The target is an MbtH-like domain-containing protein from Mycolicibacter.

Target sequence: MTITIADCKDGAHYSILLKHPRTHRYARWDAGHQMFVWQGNSEAHYEEPGQVAEILERVYPPDGQQEF

Starting minibinder sequence: SSVEEEALRILNDPEVASIFRGLSPRARKAARRVVRELVRLKRKHNGKVEPHLVHRLKNKLIDKFEKKNPSEEDLDLLYILAKLAIKKLASQ

Computed backbone of the complex, before any changes:
Amino acid sequence: MTITIADCKDGAHYSILLKHPRTHRYARWDAGHQMFVWQGNSEAHYEEPGQVAEILERVYPPDGQQEF
Amino acid sequence: SSVEEEALRILNDPEVASIFRGLSPRARKAARRVVRELVRLKRKHNGKVEPHLVHRLKNKLIDKFEKKNPSEEDLDLLYILAKLAIKKLASQ
């Protein structure tokens, strides 16, 4: 079944598909700000749910304690 | 005219300008507005604006443009340009 925003847990990581451009990302859900967050080369990137075409799956970093 | 001058400086940045040149005239108008409003937000908060507020404003402005049924290419490029402008503004 499709993962919805309501299914997302704060701090959990997801594979998501963005709308513009259509691009796959691994991102952390920030429930406090209602945004997906991922780390770029030197800065964090933020995206609102409205720009997410699909939340594909929950992912688990090999070391769940790392924040890189 | 410091907002307009800073906005023009961002739009003339080589990376931003490369994207700007690929936009249709209507999307170029939207891009100028996006950059101008981002500069205004940064100045309103003395350069200490939280990232989530910046990205929320970006989405709001581009959503307005999306309602005019632009091409997918214009939308893609406008989002890329806006994110790059946020990066350039953050590095000042």

All structures and outcomes here come from computer prediction, and none is a laboratory measurement.

Trial 1. What do the swaps Arg56Glu + Asp76Gln do to the starting binder?

Prediction: The variant is predicted to bind worse, and it has no reliable modelled position. Originally, Arg56 in binder helix 4 forms a salt bridge with target Glu48 and hydrogen-bonds to the backbone of target His33. Asp76 in helix 5 hydrogen-bonds to target His20 and rests against Pro21. Glutamate may repel Glu48, but either swap could be responsible.

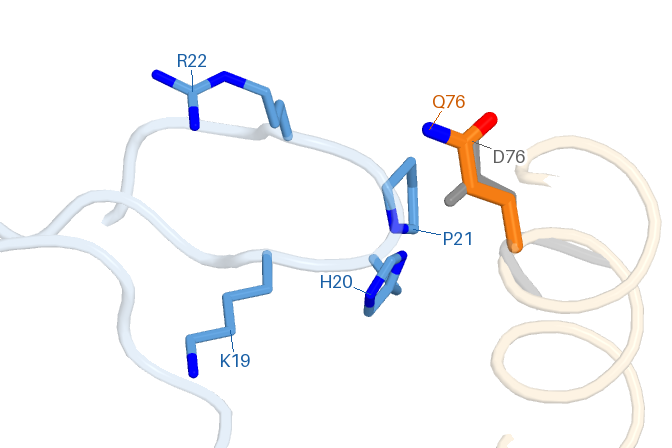
Asp76Gln, overlaid on the earlier pose near target His20 and Pro21, with the old side chain gray, the new one orange and target residues blue. Throughout, dashed lines are the polar contacts of just the one model drawn; some don't hold up in repeat predictions, and the text doesn't count them.

Trial 2. How does the starting binder fare with His52Ser + Glu72Lys?

Prediction: The predicted effect is negative, and the docking becomes uncertain. His52 in helix 4 lies against target His33 and Met35, while Glu72 in helix 5 only grazes target His20. Serine may be too small to replace the ring, though the charge reversal could also matter.

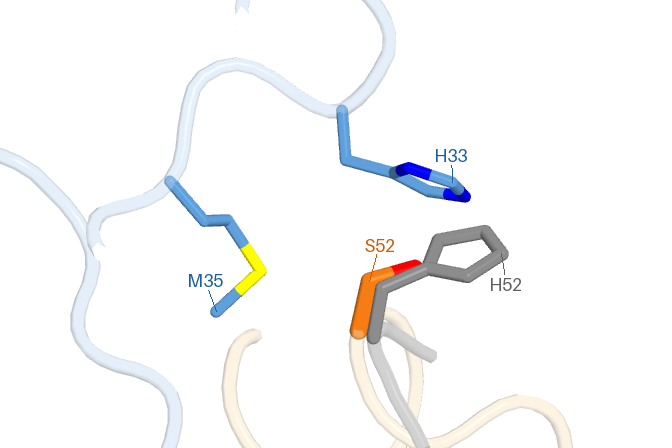
His52Ser beside target His33 and Met35.

Trial 3. What follows from Glu50Leu + Arg56His in the starting binder?

Prediction: This pair is a predicted loss, with no dependable bound structure. Glu50, in a binder loop, merely brushes target His33. Histidine at 56 is shorter than arginine and mostly neutral, so it probably cannot maintain the salt bridge to target Glu48. The separate effects are unknown.

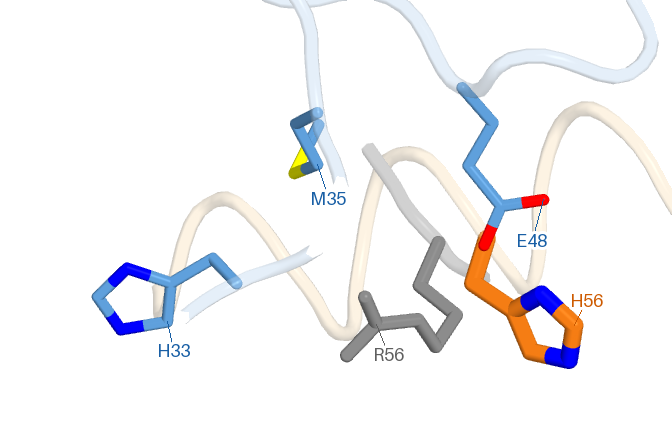
Arg56His with target His33, Met35 and Glu48.

Trial 4. What does Asp76Ile do on its own?

Prediction: The variant is expected to be a weaker binder, and its placement is unclear. Isoleucine's side chain cannot make aspartate's hydrogen bond to target His20. This suggests that the position needs a polar group, even with nonpolar Pro21 alongside on the target.

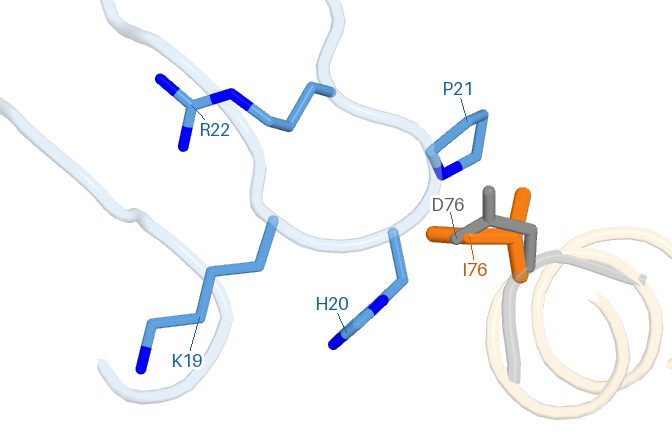
Asp76Ile, superimposed on the earlier pose near target His20 and Pro21.

Trial 5. How does the starting binder respond to His55Asn + Ile80Phe?

Prediction: It is predicted to bind worse, without settling into a clear position. His55 in helix 4 leans on target Tyr46 and hydrogen-bonds to its backbone, and Ile80 in helix 5 meets target Pro21. Losing the ring at 55, crowding Pro21, or both could be the cause.

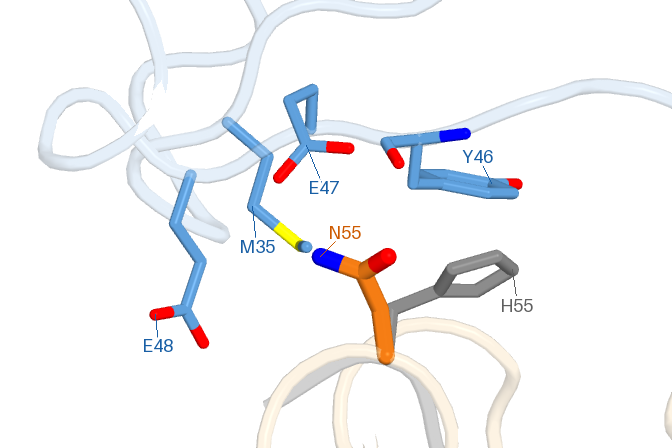
His55Asn among target Met35, Tyr46, Glu47 and Glu48.

Trial 6. What happens with His55Phe?

Prediction: The result is a large predicted gain. Phenylalanine gives up the backbone hydrogen bond but lies against both His45 and Tyr46 on a target strand. A nonpolar aromatic ring seems to suit this surface, even though binder Asn59 no longer presses against target Glu48 and binder Lys83 loses its salt bridge to target Glu47. This variant becomes the best design so far.

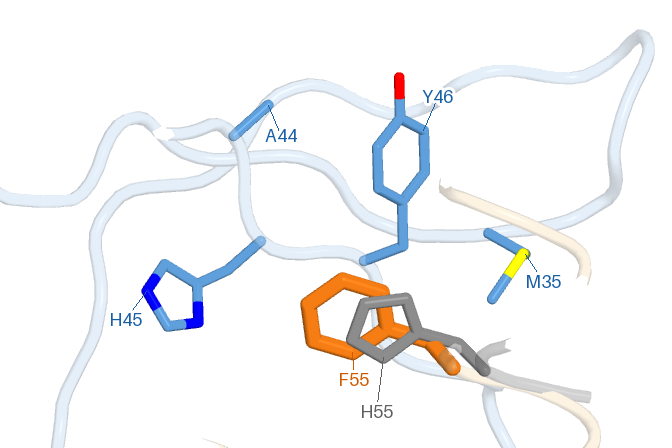
His55Phe next to target His45 and Tyr46.

Trial 7. With Phe55 in place, what does Tyr79His do in helix 5?

Prediction: The design is predicted to bind better. Histidine keeps tyrosine's contact with target His20 and Gln51 but drops the hydrogen bond to Gln51, and binder Asn59 now touches Gln51 too. The smaller ring may let the binder settle more snugly there. His79 is carried forward with Phe55.

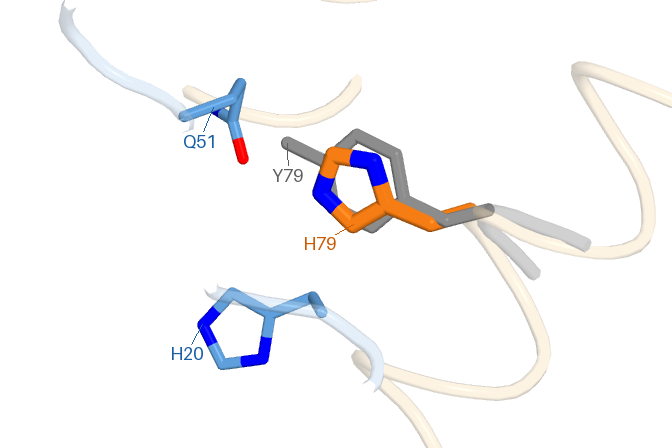
Tyr79His with target His20 and Gln51.

Trial 8. What do Arg56Leu + Glu72Thr do to the best design so far?

Prediction: The predicted effect is strongly negative, and no trustworthy arrangement emerges. Leucine offers neither the charge for target Glu48 nor a side-chain donor for the His33 backbone. That seems a likelier cause than changing Glu72, which only skims target His20, but the swaps are not separated.

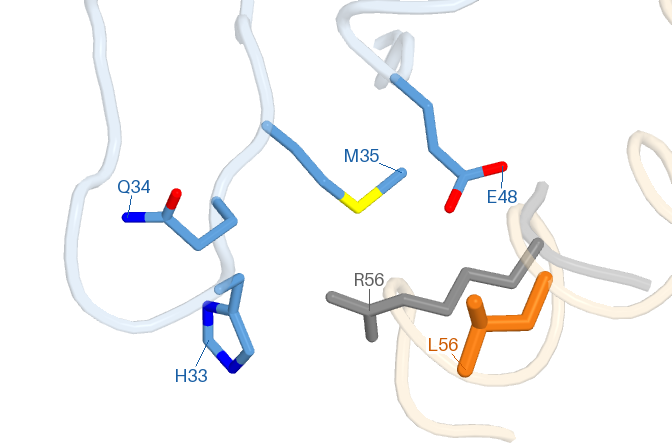
Arg56Leu, overlaid on the earlier pose near target His33, Met35 and Glu48.

Trial 9. How does the design fare with Lys58Asp + Glu66Leu, both in helix 4?

Prediction: It is expected to be a much weaker binder, with uncertain docking. Lys58 forms a salt bridge with target Glu47, so aspartate would put like charges together. Glu66 has only marginal contact with target His20, though its swap may contribute.

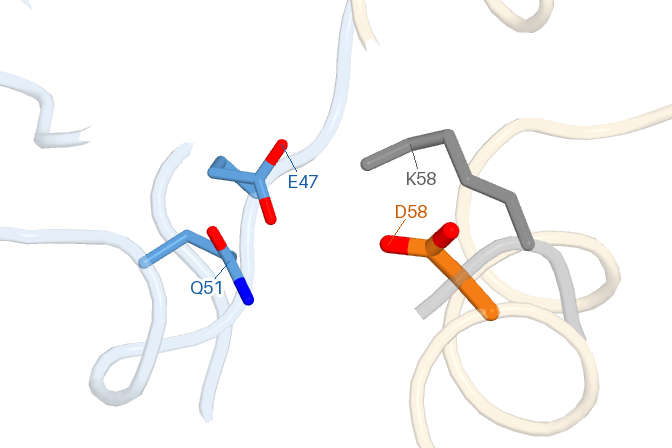
Lys58Asp, superimposed on the earlier pose by target Glu47 and Gln51.

Trial 10. What is the effect of Arg56Met?

Prediction: It is a predicted loss. Methionine lies against target Met35 and Glu48, but the salt bridge to Glu48 and the hydrogen bond to the His33 backbone are gone. Binder Lys83 regains its bridge to target Glu47, which does not make up the difference. A long, flexible chain apparently needs arginine's charged tip here.

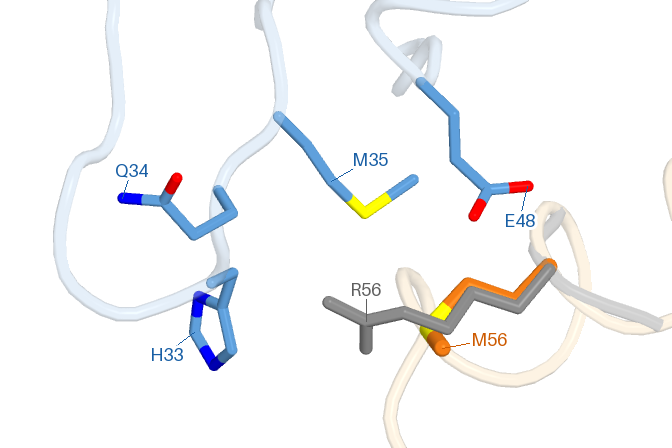
Arg56Met among target His33, Met35 and Glu48.

Trial 11. What comes of Lys60Arg + Lys87Gly?

Prediction: The predicted effect is positive. Lys60 in helix 4 has no lasting target contact, whereas arginine forms a salt bridge with target Glu48. In helix 5, Lys87 rests on target Glu43, which glycine hardly reaches. Binder Glu72 also gains a hydrogen bond to target His20, while binder His52 leaves target Met35. The new bridge is a plausible cause, but neither swap is tested alone. Both join the best design so far.

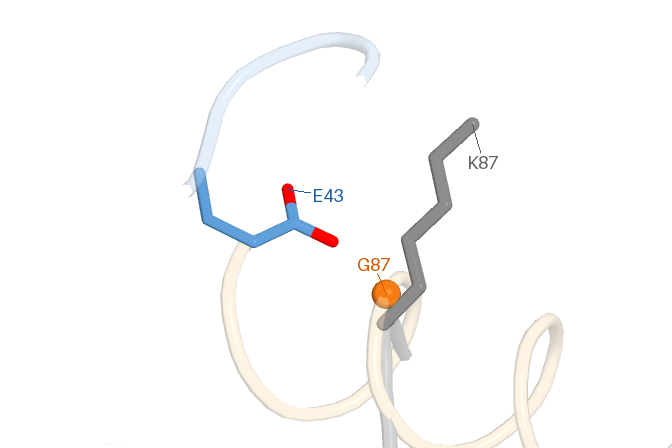
Lys87Gly near target Glu43.

Trial 12. What does Pro51Ala do in helix 4?

Prediction: Predicted binding is about the same. Alanine touches target Tyr46 as proline does, suggesting that either compact, nonpolar residue serves. The design keeps Pro51.

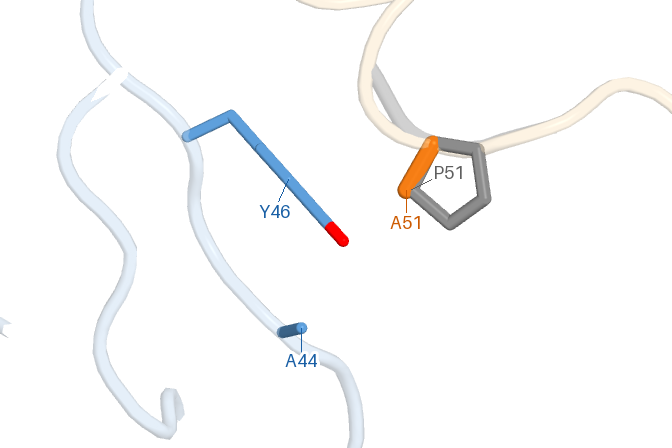
Pro51Ala beside target Ala44 and Tyr46.

Trial 13. How does the design respond to Asp76Glu?

Prediction: It is predicted to bind worse. Glutamate retains the hydrogen bond to target His20 and the contact with Pro21, and binder Lys83 gains a bond to the His20 backbone. However, binder Glu72 loses its bond to His20, and binder Asn59 and His79 stop resting against target Gln51. The extra carbon may shift the surrounding fit.

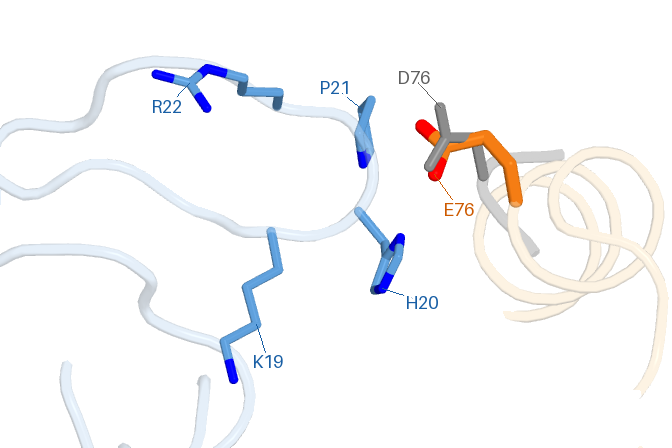
Asp76Glu with target Lys19, His20, Pro21 and Arg22.

Trial 14. What happens with Asp76Asn?

Prediction: The predicted effect is roughly neutral. Asparagine keeps the hydrogen bond to target His20 and the contact with Pro21, although binder Glu72 loses its own bond to His20. Set beside isoleucine and glutamate, this suggests that short length and hydrogen bonding matter more than charge. Asp76 stays.

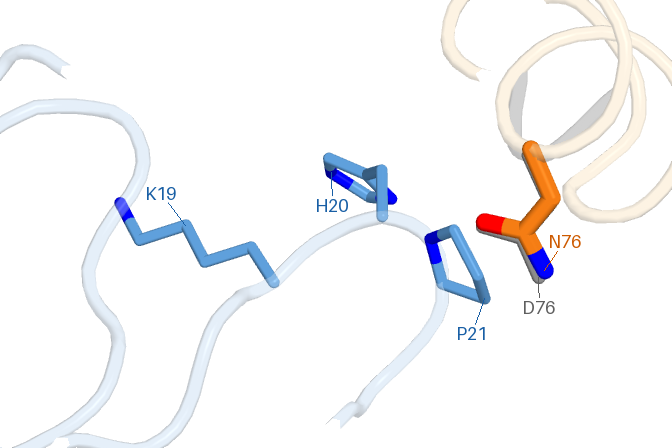
Asp76Asn with target Lys19, His20 and Pro21.

Trial 15. What follows from Lys58Leu?

Prediction: This is a large predicted loss. The salt bridge to target Glu47 disappears, and the binder adopts a different pose, with leucine against target Tyr26. Lysine's charge probably helps fix the binder's orientation, which also fits the result with aspartate.

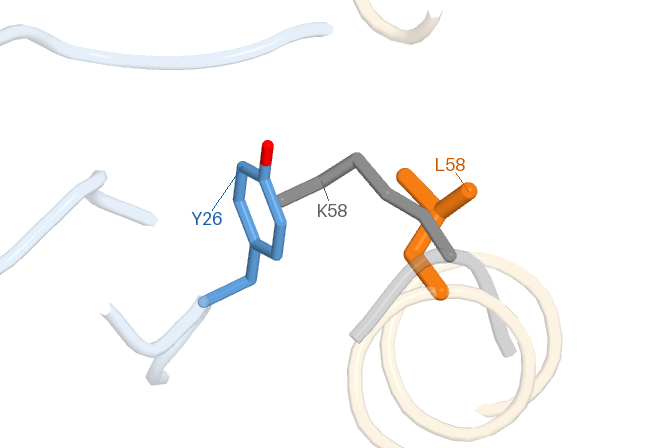
Lys58Leu near target Tyr26, with the old binder overlaid on the new pose.

Trial 16. How does the design fare with Arg56Tyr?

Prediction: It is expected to be a far weaker binder, with no convincing placement. Tyrosine can donate a hydrogen bond, but it is rigid and uncharged. Like the other replacements here, it seems unable to both pair with target Glu48 and bond to the His33 backbone.

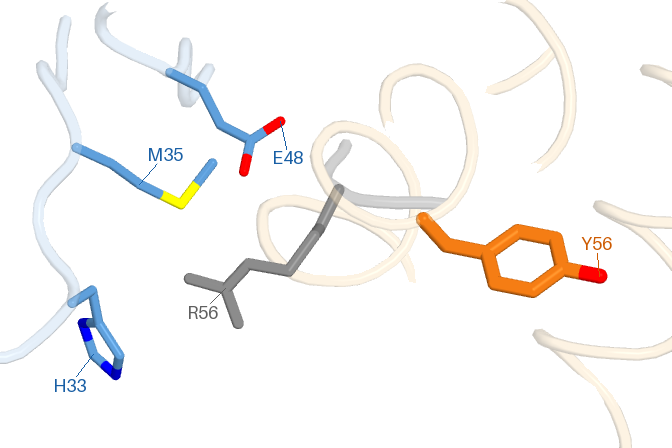
Arg56Tyr, superimposed on the earlier pose near target His33, Met35 and Glu48.

Trial 17. What is the effect of Phe55Leu?

Prediction: The variant is predicted to bind much worse. Leucine keeps target Tyr46 but trades His45 for Met35, Glu47 and Glu48. Binder His52 moves from Tyr46 to Met35, Arg60 loses its bridge to target Glu48, and Glu72 loses its bond to target His20. Nonpolar character alone seems insufficient, and phenylalanine's flat ring probably matters.

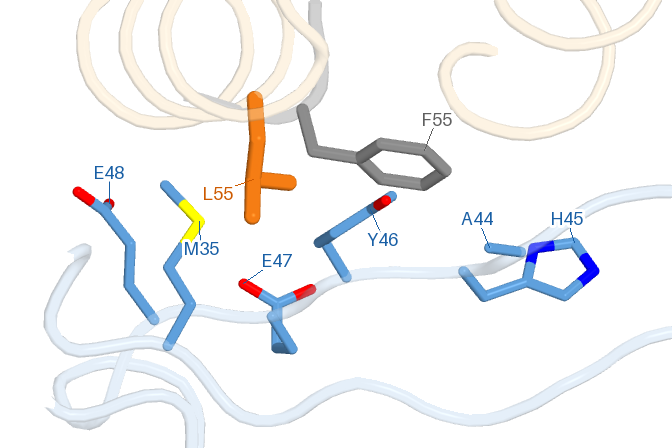
Phe55Leu among target Met35, His45, Tyr46, Glu47 and Glu48.

Trial 18. What does Asn59Gln do in helix 4?

Prediction: The predicted effect is strongly negative. Asparagine hydrogen-bonds to target Glu47 and Glu48 and touches Gln51, whereas glutamine simply lies against Glu48. The amide is the same, but the longer chain probably carries it out of bonding position.

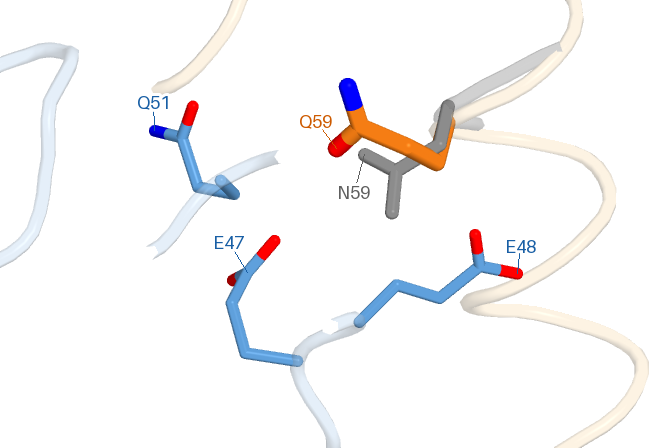
Asn59Gln with target Glu47, Glu48 and Gln51.

Trial 19. What comes of Leu75Pro + Gly87Asn, both in helix 5?

Prediction: The pair is a large predicted loss. Proline still touches target His20, as leucine does, and Asn87 adds a hydrogen bond to target His45. Yet binder Glu72 loses its bond to His20, and binder His79 parts from target Gln51. Proline may distort the helix, though the blame cannot be assigned to either swap alone.

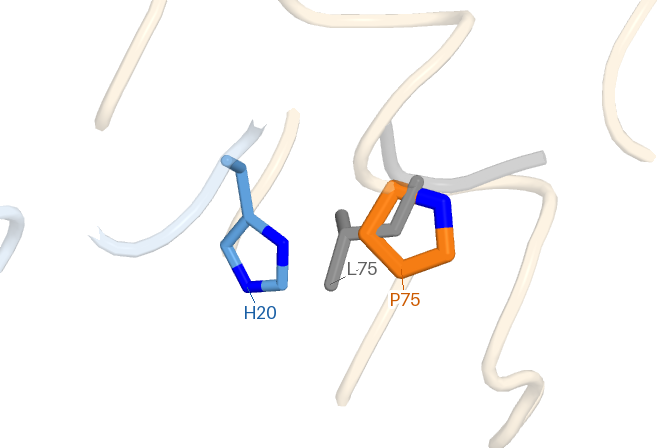
Leu75Pro beside target His20.

The best design overall is the one from trial 11, carrying His55Phe + Lys60Arg + Tyr79His + Lys87Gly. It is predicted to bind far better than the starting design, and its interface is modelled with confidence.

Final sequence: SSVEEEALRILNDPEVASIFRGLSPRARKAARRVVRELVRLKRKHNGKVEPHLVFRLKNRLIDKFEKKNPSEEDLDLLHILAKLAIGKLASQ

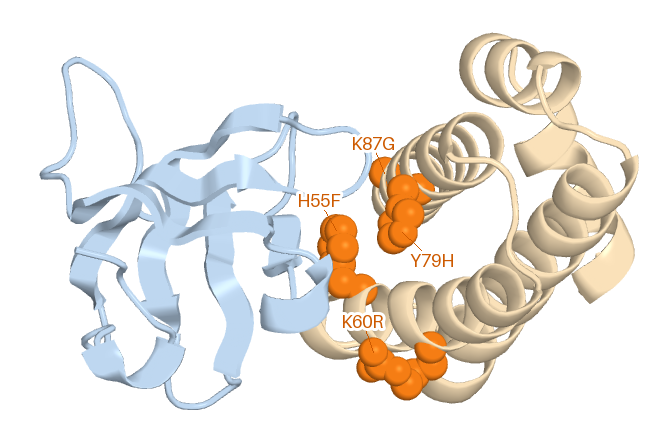
The final complex, with the target pale blue, the binder pale orange and the side chains that differ from the start as orange spheres.

Against this target, the predictions favor a helix 4 that meets the target's Glu47 and Glu48 with positive charge and well-placed hydrogen bonds. That means lysine at binder position 58, asparagine at 59, and arginine at 56, where it also reaches the target's His33 backbone. Arginine at 60 adds a salt bridge, though its benefit is seen only together with Gly87. Beside this polar cluster, they favor phenylalanine at 55 against target His45 and Tyr46, flanked by His52 and either proline or alanine at 51.

In helix 5, the predictions favor a short hydrogen-bonding residue, aspartate or asparagine, at 76 facing target His20, and histidine over tyrosine at 79. Binder Glu72, Leu75 and Ile80 complete the contact with the target's His20 and Pro21 loop, though none is tested alone.

The changes to avoid, by these predictions, are removing the positive charge at 56 or 58, lengthening the side chain at 59 or 76, and placing leucine at 55 or isoleucine at 76. Proline at 75 is also suspect.